# Designing a minibinder for an invasion associated locus B family protein

The target is an invasion associated locus B family protein from Ectothiorhodospira.

Target sequence: MVSGLAAMALLMLPWGASANEPTRTTHQDWQSVCLEVEGTERCQIQQTLEMDGAEGRGPAMQVNIRDMRDGTRIIEVLLPLGLDLRAGIVMQVDDGDEYNAPFLTCFEQGCLTARTLDPELEEAMRAGTNMRVGFRPFNSEQILVADVSLMGFTAASREIK

Starting binder: MFIFLSELYFKDEEVLEKFAEAFEEFKENADEAVKAEIFDQNDKYVEIALSSKDEEDLFLAAIRFMELVMEFAEDNDLEGEYSLNNQFKVED

In silico complex, binder last:
Amino acid sequence: MVSGLAAMALLMLPWGASANEPTRTTHQDWQSVCLEVEGTERCQIQQTLEMDGAEGRGPAMQVNIRDMRDGTRIIEVLLPLGLDLRAGIVMQVDDGDEYNAPFLTCFEQGCLTARTLDPELEEAMRAGTNMRVGFRPFNSEQILVADVSLMGFTAASREIK
Amino acid sequence: MFIFLSELYFKDEEVLEKFAEAFEEFKENADEAVKAEIFDQNDKYVEIALSSKDEEDLFLAAIRFMELVMEFAEDNDLEGEYSLNNQFKVED
């Protein structure tokens, strides 16, 4: 069965792609993941977070940043099921500007947001210490917040290609 | 063939027609490797299909399409007043 999403981390590539082992490098709280695709090394960076009370079900949230072939850099956030999809998510580095991202779809592992990564947001992530990711549970007025460490982000981001 | 389907429901025909105009601009600016079309439409409903032979080209187009939808909803004060259902598919 072919996954309908090319957006997941290299770990979620469809079966039938060239089967080689990804190379992983840890930069404090960020990890680079590199894989050779058709003779070219492709690298993305990620952070996986566990939310309170989500024990034993795998990661609660994953943030990925990668380049598309045309050079467009994107940021992806995979969140658990049960969210208000029309609200999207809000990302904010420290006390900086807020950036929204829409949900594309949900699948078995969760709901995926993605957007083009503004250069201003990326620069804030390099200079900052924490990015808050806000999202809304279905049928809730409350906004929940996950904290994404930016420790190691600059070093990790240099590996994206 | 890689496909992204988006079913959108709007509160009235006026809003839907404004969205259709915004979508026409999206189509004009889309990557030529991506086919963008309105598959079905009535006074409350529109079904959008994006397709490409290249999975990554389709994925980026879906990102940009959903950026359009979010911007449109904000610009027209539609918070909670529209619904959507999106799917990625692979077909021959």

All structures and binding effects here are computed predictions, not measurements.

## Variant 1

Is the M66K, M70D variant a downgrade from the starting baseline?

Prediction: Yes, a large one. In binder helix 2, Lys66 still touches target Pro102 and Leu104, while Asp70 loses methionine's contacts with target Asn100 and Ala101. This largely nonpolar patch probably accommodates the charges poorly.

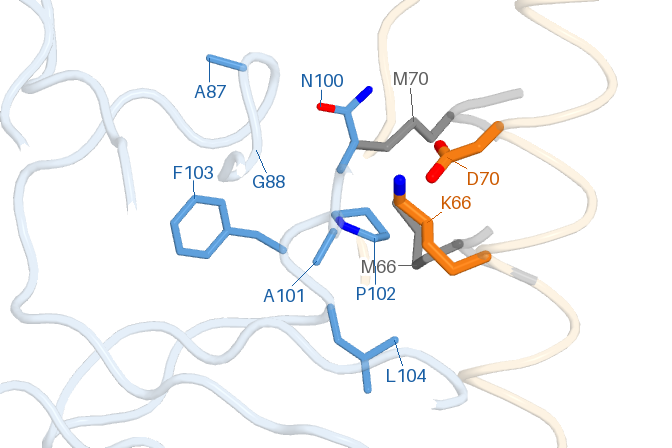
M66K and M70D near target Pro102 and Leu104, with old side chains gray, new ones orange and target residues blue. Each close-up shows one of several predicted models, with close polar atoms joined by dashes; the text follows the consensus of the predictions, so the two can differ.

## Variant 2

Following F59D, L60N and Y82E, how does binding compare with the baseline?

Prediction: It is far worse, and no reliable pose emerges. In the baseline, binder Phe59 rests against target Ala7, Leu104 and Leu112, and binder Leu60 against target Met68 and Thr72. Polar replacements likely dismantle this hydrophobic core.

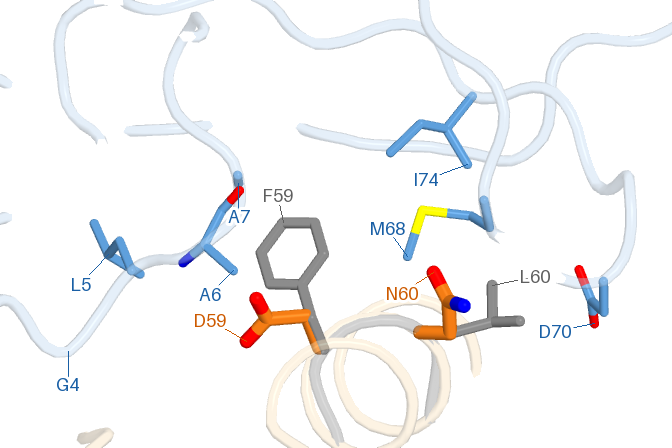
F59D and L60N laid onto the earlier pose, near target Ala7, Met68 and Ile74.

## Variant 3

What happens to affinity when E55F, E56F and M70F are introduced?

Prediction: It falls sharply. In helix 2, binder Phe56 gives up glutamate's salt bridges to target Arg42 and Arg69, a plausible cause. Binder Phe55 makes no stable contact, and Phe70 loses target Ala101.

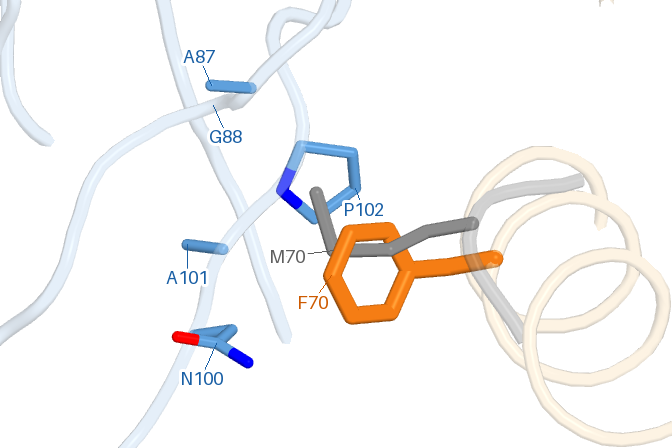
M70F near target Asn100, Ala101 and Pro102.

## Variant 4

Does the E56D, D57A, F88M variant gain or lose affinity?

Prediction: Neither; affinity is roughly conserved, and the baseline stays. Binder Asp56 still pairs with target Arg69, though not Arg42, while binder Ala57 cannot. In binder strand 4, Met88 retains only target Thr105, losing Leu5 and Leu104. Extra packing by binder Phe59 may compensate.

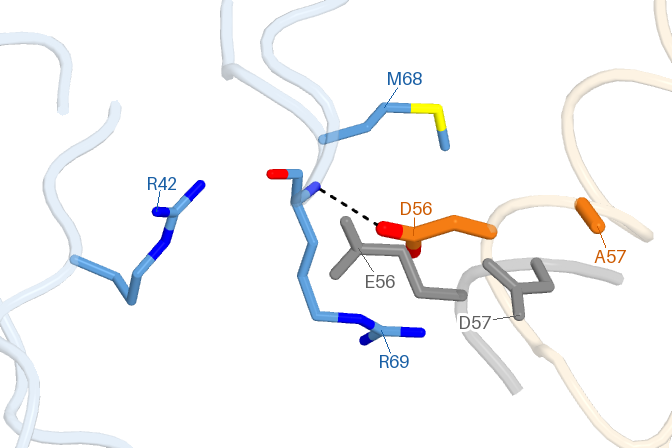
E56D and D57A near target Arg42, Met68 and Arg69.

## Variant 5

Should E55R, N86W and Q87F count as a downgrade?

Prediction: Yes. In strand 4, binder Trp86 still hydrogen-bonds to target Leu104 but loses asparagine's backbone bond to target Thr105, perhaps because its bulk disturbs the strand. Binder Arg55 and Phe87 find no lasting partners.

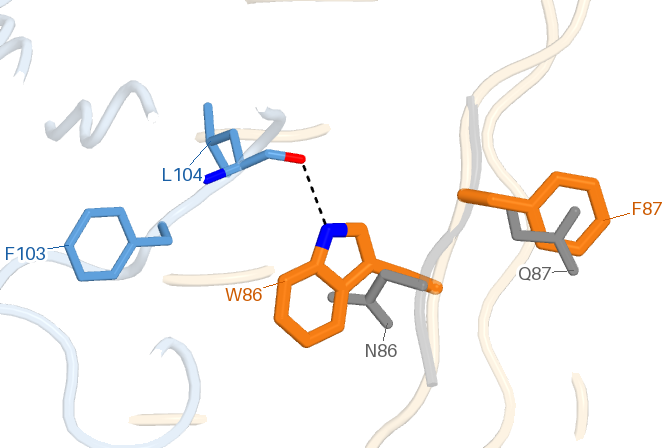
N86W and Q87F near target Phe103 and Leu104, with the old binder laid onto the new pose.

## Variant 6

After D54G and F59W, how does the binder compare with the baseline?

Prediction: It binds worse. Binder Trp59 keeps target Leu104 and Leu112 and adds a hydrogen bond to Glu76, but the binder's loop loses the Asp54 salt bridge to target Arg69. Either the lost charge or the larger ring could be responsible.

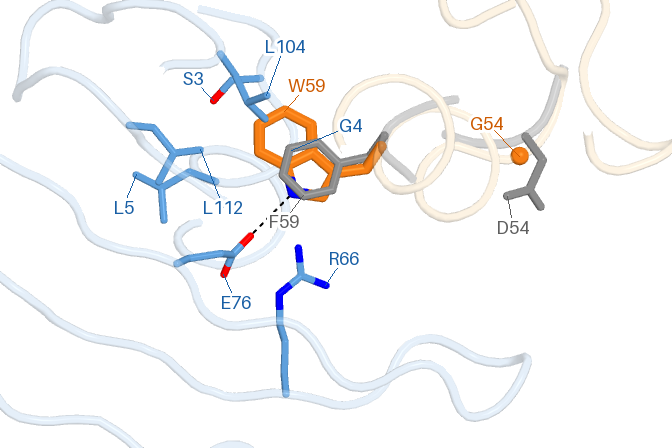
F59W and D54G, with target Glu76, Leu104 and Leu112.

## Variant 7

What do E67Y and E79I do to affinity?

Prediction: It holds about steady, leaving the baseline unchanged. In helix 2, binder Tyr67 trades glutamate's hydrogen bonds with target Thr116 for bonds to Asn100 and Arg115 and packing against Pro102, apparently an even exchange. Binder loop position 79 stays disengaged.

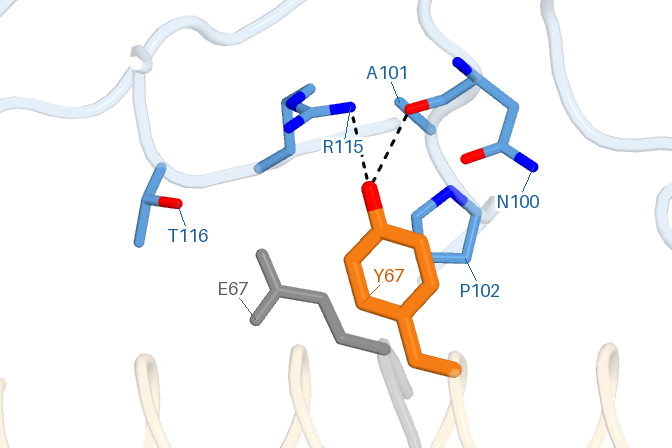
E67Y near target Asn100, Pro102, Arg115 and Thr116.

## Variant 8

Is affinity gained or lost with E56D, Y82F and F88M?

Prediction: It is lost. Binder Asp56 keeps target Arg69 and binder Phe82 engages target Arg86, but binder Met88 again releases target Leu5 and Leu104. The contacts do not explain why this fares worse than variant 4.

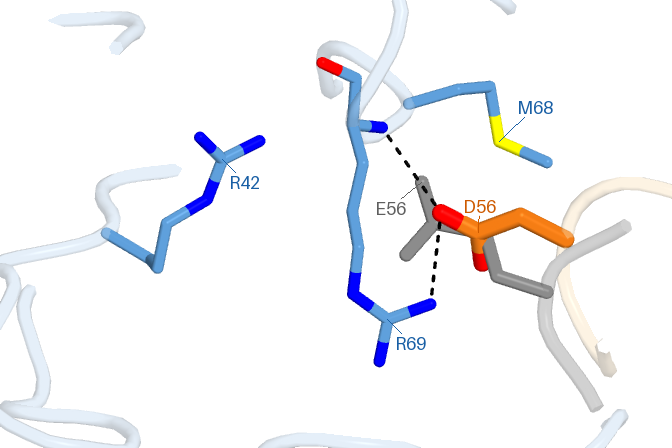
E56D near target Arg42, Met68 and Arg69.

## Variant 9

Would E56Y with G80W be a downgrade?

Prediction: Yes, a severe one. Binder Tyr56 lies against target Met68 and Arg69 but forms no salt bridges, suggesting that packing cannot replace the negative charge. In the binder's loop, Trp80 finds no stable contact.

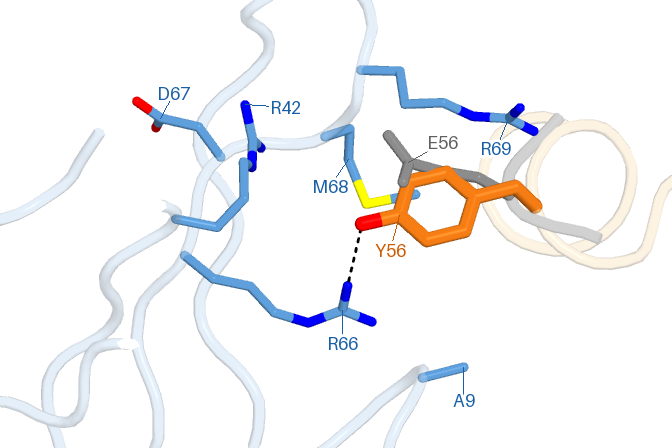
E56Y near target Arg42, Met68 and Arg69.

## Variant 10

With F59D, L60A and G80A, how does binding compare with the baseline?

Prediction: It is much worse, with no dependable pose. As in variant 2, the binder loses the large nonpolar side chains covering target Met68, Leu104 and Leu112, and Asp59 would probably bury a charge.

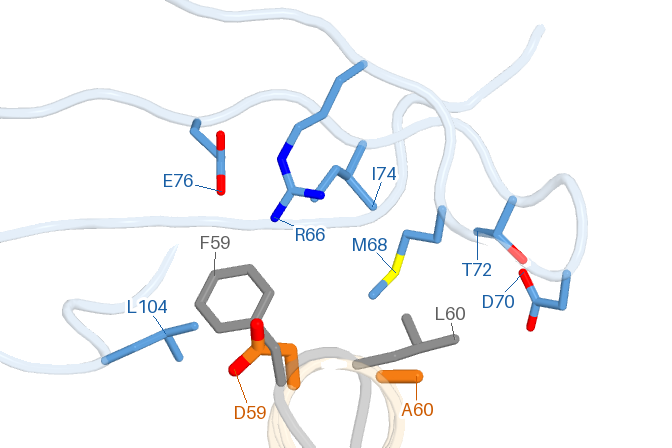
F59D and L60A near target Met68, Thr72 and Leu104.

## Variant 11

How does affinity respond to E56D and Y82W?

Prediction: It rises, making this the new baseline. Binder Asp56 keeps the salt bridge to target Arg69. In the binder's loop, Trp82 packs against target Arg86, which tyrosine only grazed, and forms a backbone hydrogen bond to it. Variant 8 makes similar contacts, so the difference may lie in the broader ring or in keeping binder Phe88.

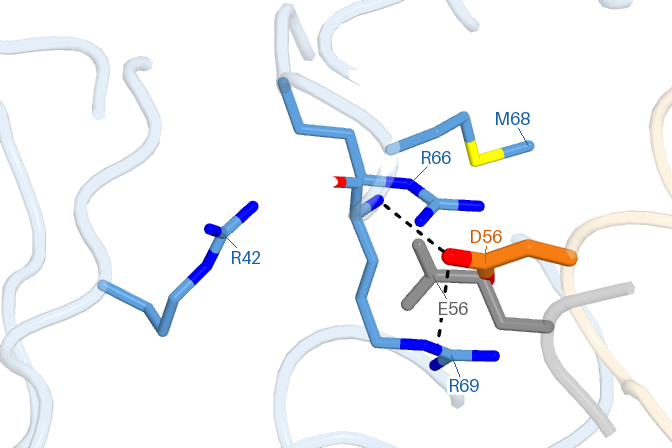
E56D near target Arg42, Arg66, Met68 and Arg69.

## Variant 12

Does the D54R, M70R, F88L variant gain or lose affinity?

Prediction: It loses a great deal. Binder Arg54 approaches target Arg69, and binder Arg70 approaches target Arg115, so repulsion is likely. Binder Asp56 also loses its salt bridge, and the smaller Leu88 lets go of target Leu5 and Leu104.

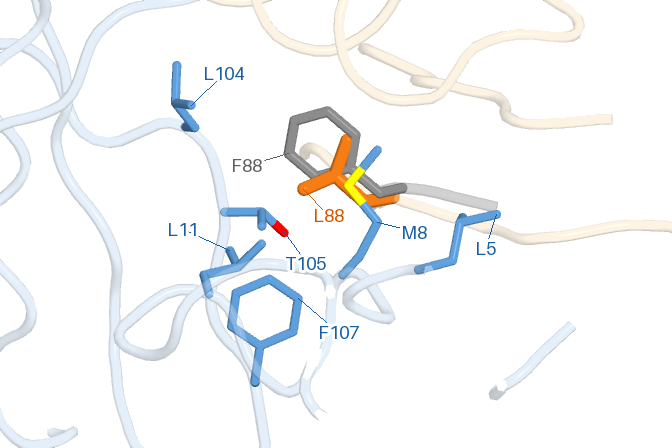
F88L near target Leu5, Leu104 and Thr105.

## Variant 13

Is the M70Q, G80D, L84F variant a downgrade?

Prediction: No, an upgrade, and it becomes the baseline. Binder Gln70 stays against target Pro102, and its neutral amide adds a hydrogen bond to the target's Ala87 backbone. In strand 4, binder Phe84 packs against target Leu85 and Arg86, which leucine only brushed. Binder Asp80 keeps glycine's backbone bond to target Arg86. Any of the mutations may contribute.

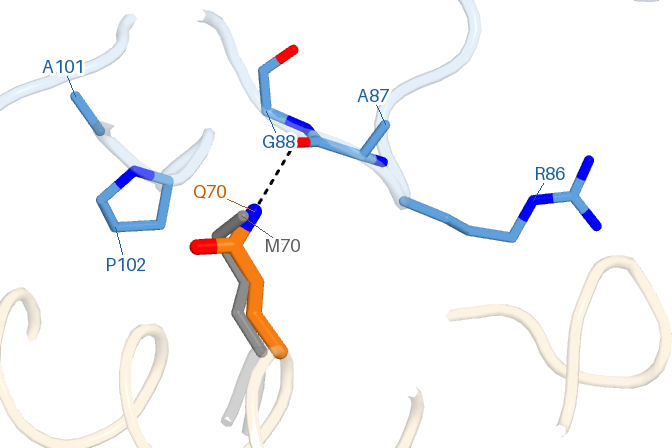
M70Q near target Arg86, Ala87 and Pro102.

## Variant 14

Following D56E, M66K and W82Y, how does the binder compare with the baseline?

Prediction: It binds far worse. Binder Glu56 regains target Arg42, but binder Tyr82 largely loses target Arg86. Binder Lys66 puts a charge where methionine met target Pro102 and Leu104, probably a poor fit, as in variant 1.

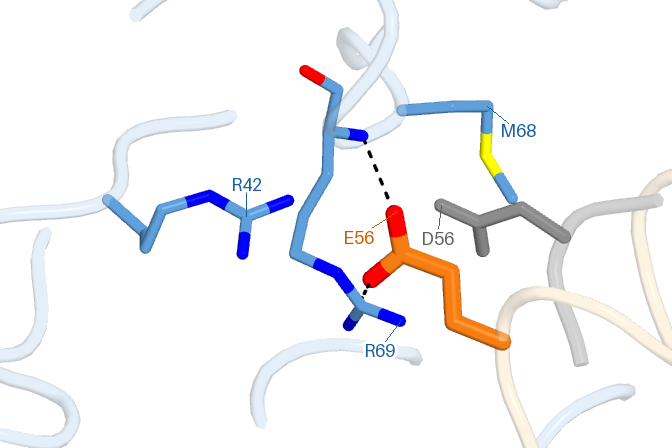
D56E near target Arg42, Met68 and Arg69.

## Variant 15

What happens to affinity with D56H, E79N and F88M?

Prediction: It drops steeply. Binder His56 keeps target Met68 but loses both the salt bridge and the hydrogen bond to Arg69, likely a major cost. Binder Met88 loses target Leu104, and binder Asn79 makes no lasting contact.

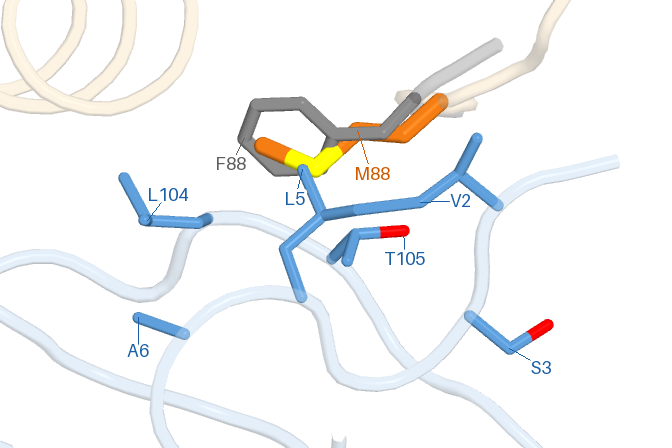
F88M near target Leu5, Ala6, Leu104 and Thr105.

## The final design

Variant 13 is the best overall, carrying E56D, M70Q, G80D, Y82W and L84F. It is predicted to bind far better than the starting design, with a confidently modelled interface.

Final sequence: MFIFLSELYFKDEEVLEKFAEAFEEFKENADEAVKAEIFDQNDKYVEIALSSKDEDDLFLAAIRFMELVQEFAEDNDLEDEWSFNNQFKVED

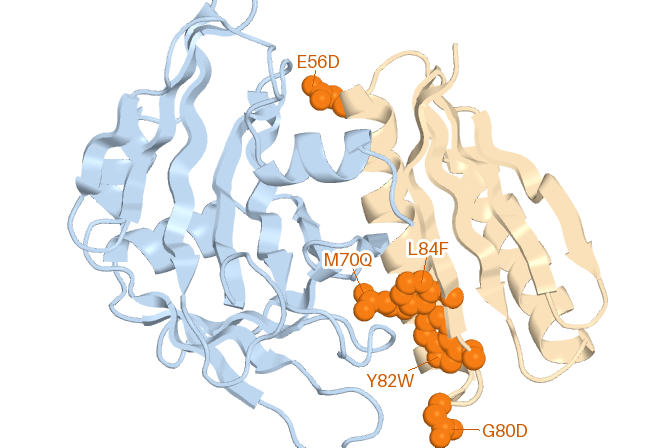
The final complex, with the target pale blue, the binder pale orange and side chains that differ from the start as orange spheres.

## What this target wants

The predictions favor a nonpolar face on binder helix 2, with Phe59, Leu60, Ile63 and Met66 covering target Met68, Ile74, Pro102, Leu104, Leu112 and Ala114. They also favor an acidic side chain at binder position 56 facing target Arg69, and a neutral Gln70 reaching the target's Ala87 backbone. Farther along the binder, aromatic Trp82 and Phe84 suit target Arg86, while Asn86 and Phe88 hold target Leu104 and Thr105.

Mutations always come in groups here, so individual effects are inferred. The results argue against charges at binder positions 59, 66 and 70, small or polar residues at 60, losing the acid at 56, and placing arginine beside the target's arginines. Shrinking binder Phe88 never accompanies a predicted gain.